Minibinder variants against Arthrobacter Lsr2

The target is Lsr2 from Arthrobacter, possibly a single domain of it; Lsr2 proteins bind DNA and help organize the chromosome in actinobacteria. The binder is a 70-residue minibinder with an N-terminal loop and two helices. No laboratory measurements stand behind this page: the structures and the binding effects are all computational predictions, and whether any of these designs binds is unknown.

Target sequence: MNKQNDFLLLDDLDGSSADERVRFAVDGIDYEVDLSSANAAAFRSYLGVFMNAGRRKASAPVAQGKKEAPLSVTARIRRWAAEQGYELSSRGQIPKSIVLAFQAAEAGA

Starting design: SLSLSEDMSRAELSRFIRDLEAMLAKLEELIREGERGEPNGYSREEVRAFKELRRMLARLVERARARRAA

The predicted pose of the binder on its target:
């Protein structure tokens, strides 16, 4: 008996018999895992919940691979101030009046 | 596509591990948010699903690391 063939039919999570090959993608790279029918159904179900939850969050899923660094507090205040019509430089200190207005707007939201 | 059971090189295993670890980090964030109990947070069922997926992905990472460590 060729034991290598038996090994290739094993579930990647728990070593039981695999029944299907499940494909998923991260950042455009397709991966495959061999799973029993029970583990395949569970994996697809839980992965679906995770992917759907990521779309619900404003911060977006990190696993998408197009990650930008979070804006600093200062950058968020400058962007908000520009939307409100304040004139600010791209560098330097933000006037305290603008910082207070930003904080008041967030608290009243 | 890349199959964990067969044909990943050491470099491909490293990429697989990094991709799964990024998903695990996001899952930890989602679980923490759900466990804070905020009214607009994730349901108990969603948090349970995150924890189960965390378990599954962690097991795949463990296997991939074992194969990479020659």
């Amino acid at each position: 008996m060729n034991k290598q063939n038996d090994f290739l039919l094993l579930d990647d999570l728990d070593g039981s018999s695999a029944d299907e090959r499940v494909r998923f993608a991260v950042d455009g790279i397709d991966y495959e895992v061999d799973l029993s029918s029970a583990n395949a159904a569970a994996f697809r179900s839980y992965l679906g919940v995770f992917m759907n939850a990521g779309r619900r969050k404003a911060s977006a899923p990190v696993a998408q691979g197009k990650k930008e660094a979070p804006l600093s507090v200062t950058a968020r205040i400058r962007r908000w101030a520009a939307e409100q019509g304040y004139e600010l430089s791209s560098r330097g200190q933000i006037p305290k009046s603008i910082v207070l207005a930003f904080q008041a707007a967030e608290a009243g939201a | 596509s890349l199959s964990l059971s067969e044909d990943m090189s050491r470099a491909e295993l490293s990429r697989f591990i990094r991709d799964l670890e990024a998903m695990l980090a996001k899952l930890e964030e989602l679980i923490r948010e759900g466990e804070r109990g905020e009214p607009n947070g994730y349901s108990r069922e969603e948090v349970r699903a995150f924890k189960e997926l965390r378990r599954m992905l962690a097991r795949l990472v463990e296997r991939a690391r074992a194969r990479r460590a020659a």

In the modelled complex, the binder's N-terminal loop ran beside a target strand, where Leu2 and Leu4 shared backbone hydrogen bonds with target Asp30 and Glu32. Helix 1 placed Met23, Lys26, Leu27 and Leu30 against target Phe50. Helix 2 set Leu53 and Met56 among target Phe43, Tyr46 and their neighbors, and its far end reached target Asp12 and Leu13. Charged pairs lay around the edge, such as binder Glu33 with target Lys57 and binder Glu46 with target Arg56. The starting design was the first reference. Each variant below was built on the reference of the moment and compared with it.

1. The mutations were Leu2 to Pro and Glu6 to Gly in the N-terminal loop, and Arg63 to Lys in helix 2. Together they were predicted to be beneficial. Leu2 had touched target Tyr31 and shared backbone hydrogen bonds with Asp30 and Glu32; Pro2 kept only the one with Glu32. Glu6 had formed a salt bridge with target Arg21, and Gly6 made no steady contact. Arg63 had used its side chain to hydrogen-bond to the backbone of target Asp12, whereas Lys63 formed a salt bridge with that residue. Opposite charges suit each other there, but contacts were also lost, so the contacts do not explain the gain. Pro2, Gly6 and Lys63 were carried into the new reference.

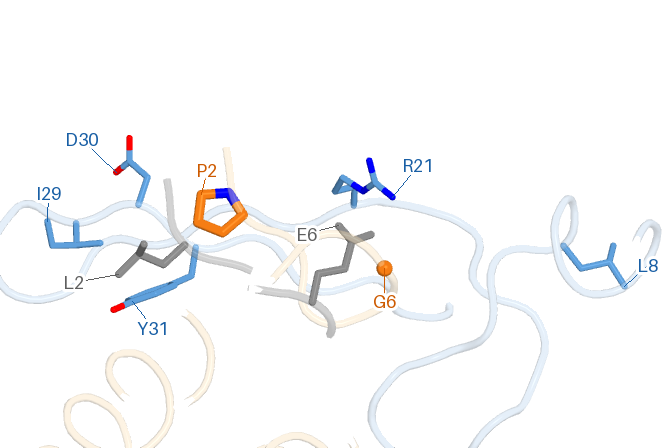
Leu2 to Pro and Glu6 to Gly, with the old side chains in gray, the new ones in orange and target residues including Arg21, Asp30 and Tyr31 in blue. These views use one predicted model apiece and draw its polar contacts as dashes; the text follows the consensus of the predictions, so the two can differ.

2. This variant combined Lys26 to Glu in helix 1 with Leu57 to Ile and Lys63 to Arg in helix 2. The set was predicted to be neutral, and the reference stayed as it was. Glu26 remained against target Phe50, as Lys26 had been, and Ile57 still met target Phe43. Arg63 gave up the salt bridge with target Asp12 and returned to a side-chain hydrogen bond with its backbone. Lys and Arg are both positively charged, which probably lets either one serve beside an acidic residue.

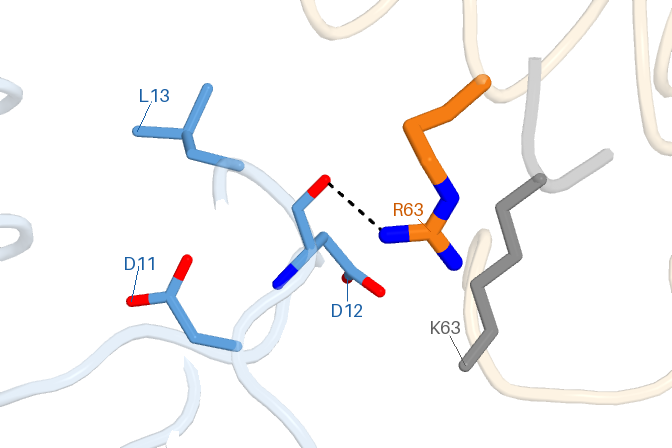
Lys63 to Arg, drawn with target Asp11, Asp12 and Leu13.

3. Four mutations were made: Ser3 to Asp in the loop, Leu27 to Tyr and Glu33 to Tyr in helix 1, and Glu46 to Val in helix 2. Predicted affinity fell sharply, and the reference was kept. In it, Ser3 lay only lightly against target Arg21, Glu32 and Asp34, Leu27 rested on Phe50, Glu33 paired with Lys57, and Glu46 met Val49 and paired with Arg56. The variant's own complex was predicted too uncertainly for its contacts to be read. One likely factor is that Tyr33 and Val46 carry no charge to pair with Lys57 and Arg56.

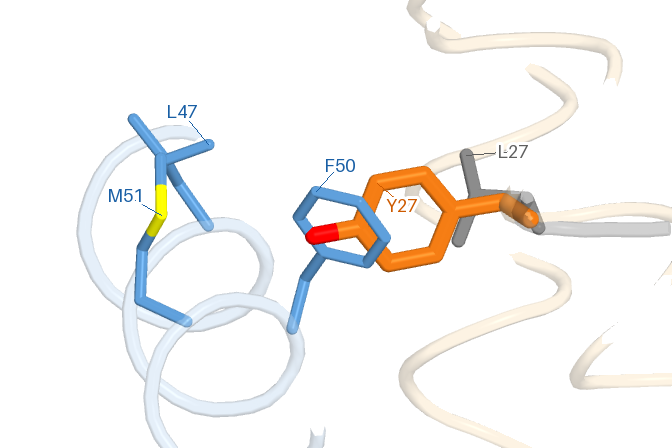
Leu27 to Tyr, laid onto the earlier design's pose, with target Leu47, Phe50 and Met51.

4. Here Glu33 became Gln in helix 1, Tyr42 became His in the loop between the helices, and Glu52 became Lys and Lys63 became Glu in helix 2. The result is expected to be a much weaker binder, so none of these changes was kept. Tyr42 had covered target Ala53 and Arg56, Glu52 had sat against Tyr46, and Glu33 and Lys63 had formed salt bridges with Lys57 and Asp12. No dependable arrangement was predicted for the replacements. Glu63 would put a negative charge beside target Asp12, which may have contributed.

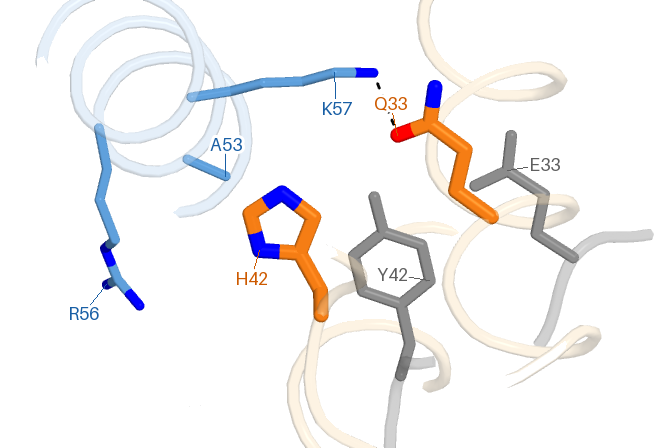
Tyr42 to His and Glu33 to Gln, near target Ala53, Arg56 and Lys57.

5. The mutations were Pro2 to Leu and Ser3 to Ala in the loop, Leu27 to Val in helix 1, and Ala49 to Pro in helix 2. In combination they were predicted to be strongly deleterious, and the reference did not change. Pro2 had held a backbone hydrogen bond with target Glu32, Leu27 had lain on Phe50, and Ala49 had fitted against Tyr46 and Val49. How the new residues would sit could not be predicted with confidence. Val27 is smaller than Leu and may fill the space beside Phe50 less well, though the four effects cannot be separated.

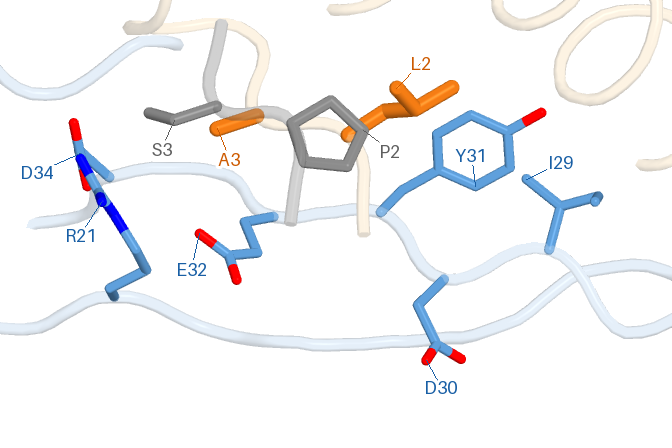
Pro2 to Leu and Ser3 to Ala, beside target residues including Arg21, Asp30, Tyr31 and Glu32.

6. This variant carried Ser3 to Arg and Ser5 to Gly in the loop, Leu30 to Tyr in helix 1, and Val61 to Ile in helix 2. Predicted affinity rose, and all four mutations entered the reference. Arg3 formed a salt bridge with target Asp34 and lay against Glu32 and Arg21, although the last has the same charge. Gly5 lost the hydrogen bond Ser5 had made to Asp34. Leu30 had met only Phe50; Tyr30 touched Phe50, Ala53 and Lys57, probably because it is larger. Position 61 had no steady target contact before or after. Elsewhere, Pro2 gained Tyr31 and Leu4 gained Val33, while binder Met8 lost Tyr31 and Leu57 lost Phe43. No single mutation can be credited.

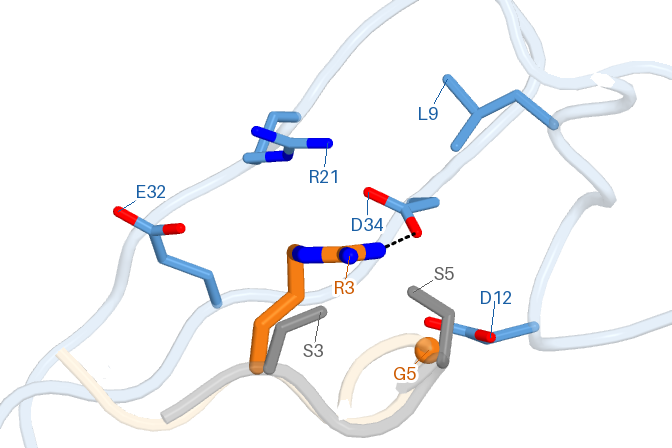
Ser3 to Arg and Ser5 to Gly, with the old binder laid onto the new pose and target residues including Arg21, Glu32 and Asp34.

7. Pro2 to Asn in the loop was joined by Arg15 to Glu and Leu27 to Ser in helix 1 and Leu53 to Ser in helix 2. The variant is expected to be a far weaker binder, and the reference stood. Asn2 kept Pro2's contacts and added a side-chain hydrogen bond to the backbone of target Asp30. Glu15 still met Ile29, and Ser27 still met Phe50. Leu53, however, had touched Phe43, Tyr46, Leu47 and Phe50, and Ser53 kept only a side-chain hydrogen bond to the backbone of Tyr46. A small polar residue is probably a poor fit for so apolar a patch.

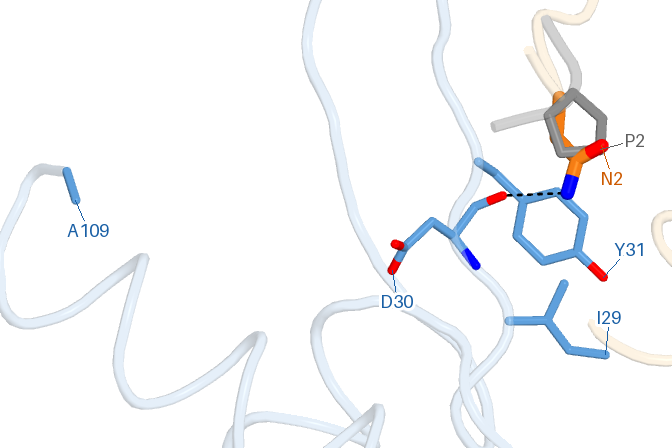
Pro2 to Asn, with target Ile29, Asp30, Tyr31 and Ala109.

8. The mutations were Leu4 to Val in the loop, Phe16 to Val and Lys26 to Ile in helix 1, and Glu52 to Trp in helix 2. Predicted affinity dropped heavily, and nothing was carried forward. In the reference, Leu4 met target Asp12 and Val33 and shared a backbone hydrogen bond with Glu32, Phe16 lay on Tyr31, Lys26 on Phe50 and Glu52 on Tyr46. The model gave no trustworthy view of the new contacts. Val16 is smaller than Phe and not aromatic, which may suit Tyr31 less.

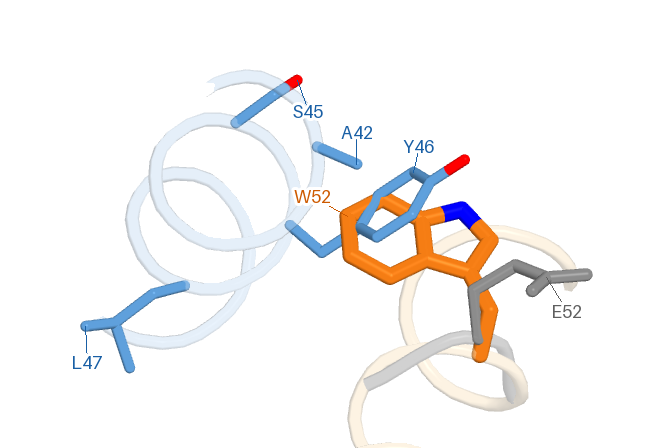
Glu52 to Trp, laid onto the earlier design's pose, near target Ala42, Ser45, Tyr46 and Leu47.

9. Met8 to Glu in the loop, Met23 to Glu and Glu29 to Lys in helix 1, and Arg59 to His in helix 2 were tried together. They were predicted to be severely deleterious, leaving the reference in place. Met8 had made only slight contact with target Tyr31. Met23 had sat on Val26 and Phe50, Glu29 had paired with Lys57, and Arg59 had touched Leu13 and hydrogen-bonded through its side chain to that residue's backbone. The altered complex was too poorly defined to compare. Lys29 would set like charges side by side at Lys57, a plausible part of the loss.

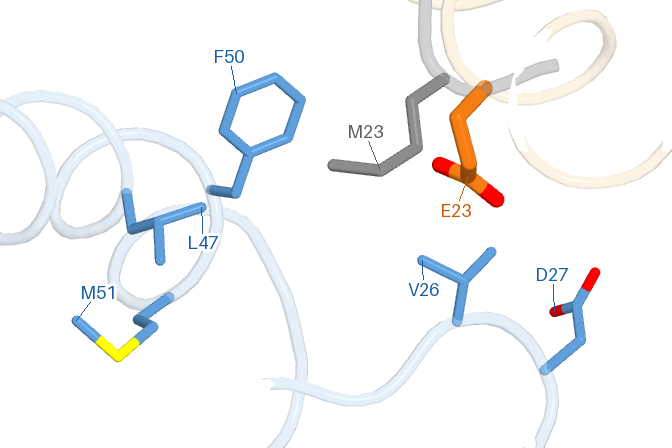
Met23 to Glu, with target Val26, Asp27, Leu47, Phe50 and Met51.

10. Arg3 to Thr and Gly5 to His in the loop were combined with Phe16 to Leu in helix 1 and Lys63 to Ala in helix 2. The variant was predicted to be deleterious, though less drastically than several others, and was set aside. Thr3 still touched target Arg21 and Glu32 but had no salt bridge with Asp34. His5 gained a hydrogen bond to Asp12, and Leu16 stayed on Tyr31. Ala63 only grazed Asp12. Pro2 also lost both Tyr31 and its backbone hydrogen bond with Glu32. The loss of two positive charges facing acidic residues probably mattered.

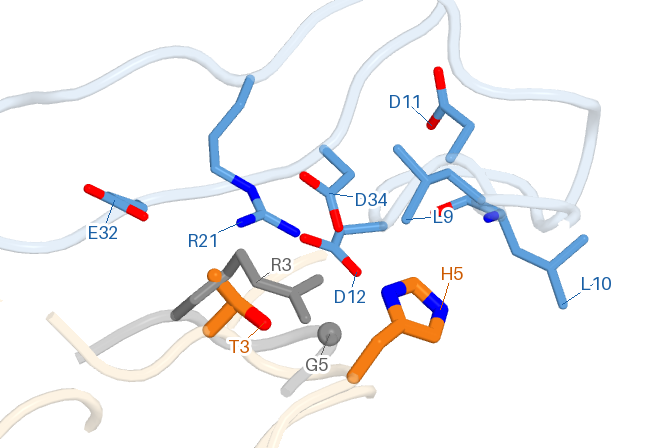
Arg3 to Thr and Gly5 to His, among target residues including Asp12, Arg21, Glu32 and Asp34.

11. The changes were Ser1 to Glu at the start of the loop, Tyr30 to Arg in helix 1, Tyr42 to Lys between the helices, and Ala49 to Asn in helix 2. Predicted affinity fell by a large margin, so the reference remained. Ser1 had lain against target Asp30 and Glu32, Tyr30 on Phe50, Ala53 and Lys57, Tyr42 on Ala53 and Arg56, and Ala49 on Tyr46 and Val49. What replaced these contacts is unclear. Arg30 and Lys42 would bring positive charge to an area that already holds Arg56 and Lys57, which may be unfavorable.

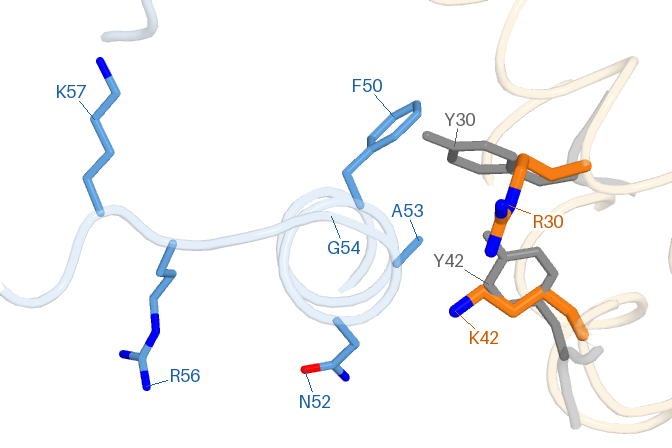
Tyr30 to Arg and Tyr42 to Lys, near target residues including Phe50, Ala53, Arg56 and Lys57.

12. Three helix 1 residues were changed: Arg15 to Ala, Leu20 to Lys and Met23 to Gly. This is expected to be a much weaker binder, and the reference was retained. Arg15 had rested on target Ile29, Leu20 on Phe24, and Met23 on Val26 and Phe50. The predicted complex was not firm enough to show what the new residues did. A charged Lys20 is probably less at home against Phe24 than Leu was.

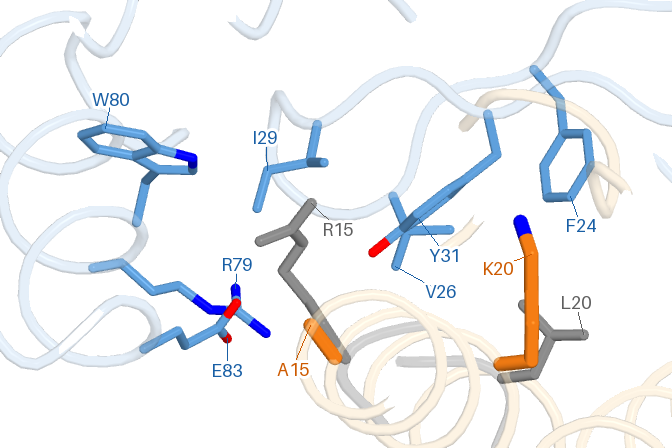
Arg15 to Ala and Leu20 to Lys, laid onto the earlier design's pose, with target residues including Phe24, Val26 and Ile29.

13. Leu4 to Asn in the loop, Arg15 to Gln in helix 1 and Leu60 to Met in helix 2 made up this variant. The combination was predicted to be strongly deleterious, and the reference was unchanged. Asn4 lost the backbone hydrogen bond with target Glu32 and the contacts with Asp12 and Val33. Nearby, Ser1 came away from Asp30 and Glu32, and Pro2 from Tyr31. Gln15 still met Ile29; Met60 kept Leu13 and Val33 and exchanged Asp12 for Phe43. The polar Asn probably suits Val33 less than Leu did.

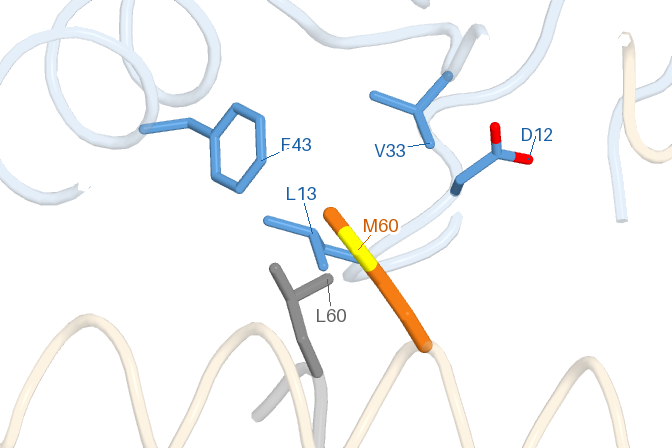
Leu60 to Met, with target Asp12, Leu13, Val33 and Phe43.

14. Helix 1 received Arg15 to Gln, Phe16 to Pro and Leu20 to Tyr, and helix 2 received Arg59 to Val. Predicted affinity fell steeply, and no mutation was adopted. The binder shifted on the target, and residues 15, 16 and 20 lost their steady contacts with Ile29, Tyr31 and Phe24. Val59 still touched Leu13, but its apolar side chain cannot replace Arg59's hydrogen bond to the backbone there. Binder Leu57, Ile61 and Ala64 picked up Phe43, Phe24 and Tyr31, while the contacts of Ser1 with Asp30 and Glu32 disappeared, as did that of Pro2 with Tyr31.

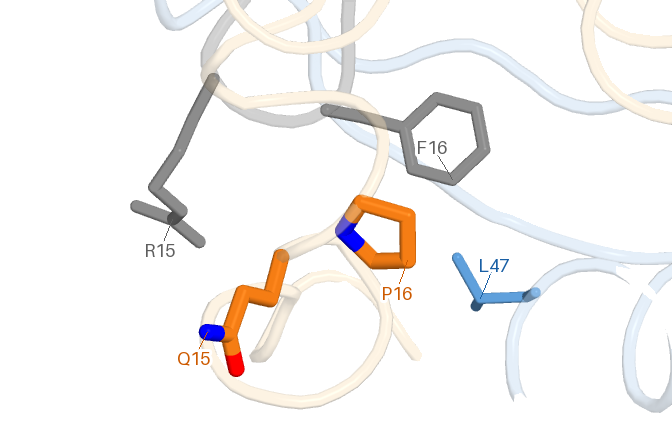
Arg15 to Gln and Phe16 to Pro, with the old binder laid onto the new pose and target Leu47.

15. Pro2 to Tyr and Arg3 to Glu in the loop were paired with Glu52 to Phe in helix 2. The outcome was a large predicted loss of affinity, and the reference held. Pro2 had touched target Tyr31 and kept its backbone hydrogen bond with Glu32, Arg3 had paired with Asp34, and Glu52 had lain on Tyr46. The new contacts could not be resolved. Glu3 would bring negative charge towards Glu32 and Asp34, a probable source of repulsion.

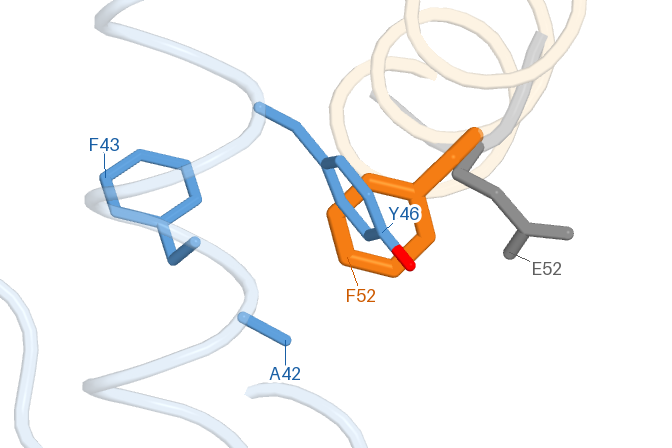
Glu52 to Phe, laid onto the earlier design's pose, with target Ala42, Phe43 and Tyr46.

16. The mutations were Arg3 to Lys in the loop, Asp19 to Glu in helix 1, and Leu53 to Phe and Leu60 to Met in helix 2. They were predicted to be highly deleterious, and the reference was not replaced. Lys3 kept the charge but lost the salt bridge with target Asp34, making only faint contact with Glu32. Glu19 stayed on Val26, lost Tyr31 and its hydrogen bond, and came near the like-charged Asp27. Phe53 held all four of Leu53's contacts, and Met60 again traded Asp12 for Phe43. Leu20 also lost Phe24. The lost contacts fit the direction of the result, but do not show which mutation weighed most.

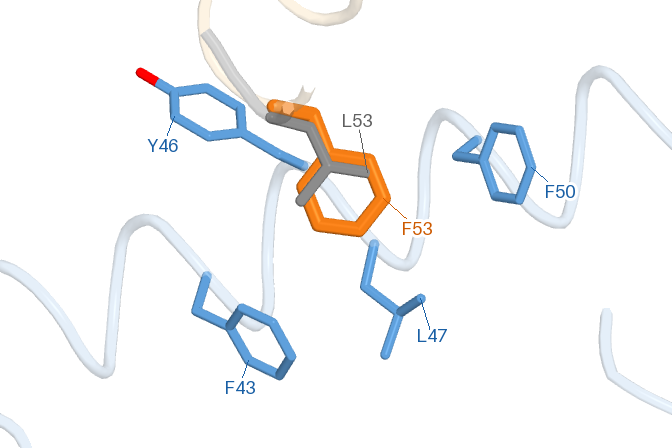
Leu53 to Phe, with target Phe43, Tyr46, Leu47 and Phe50.

The best design overall was therefore the reference set by variant 6. It differs from the starting design by Pro2, Arg3, Gly5, Gly6, Tyr30, Ile61 and Lys63, and is predicted to be the stronger binder.

Final design: SPRLGGDMSRAELSRFIRDLEAMLAKLEEYIREGERGEPNGYSREEVRAFKELRRMLARLIEKARARRAA

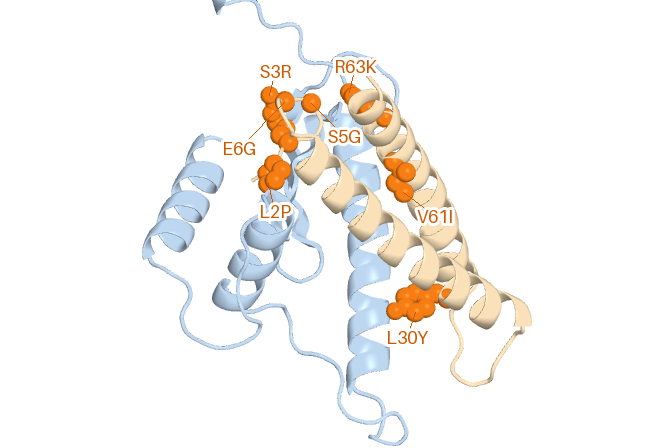
The whole final complex, with the target in pale blue, the binder in pale orange and the side chains that differ from the start as orange spheres.

What this target wants from a binder

The predictions favor a binder that covers the apolar helix face around target Phe43, Tyr46, Leu47 and Phe50 while its loop follows the strand at Asp30 to Asp34. Because mutations came in groups, these lessons are tendencies.

In the loop, Pro2 and Leu4 belong to the best design, and every later replacement of either came in a losing group. Arg3 can pair with Asp34; Thr, Glu and even Lys there all came with losses, so positive charge alone may not be enough.

In helix 1, Phe16, Leu20, Met23 and Leu27 are best left apolar, and Tyr30 offers broad contact near Phe50. Position 26 looks more tolerant, since Glu there was part of a neutral set. Glu29 and Glu33 suit Lys57, and Tyr42, between the helices, covers Ala53 and Arg56.

In helix 2, Leu53 and Leu60 appear sensitive even to other apolar residues, for reasons the contacts leave open. Small Ala49 and acidic Glu46 and Glu52 are also worth keeping. Arg59 serves Leu13, and position 63 wants Lys or Arg beside Asp12.

The things to avoid are acidic side chains facing Asp12, Glu32 or Asp34, basic ones crowding Arg56 and Lys57, and polar replacements in the apolar center.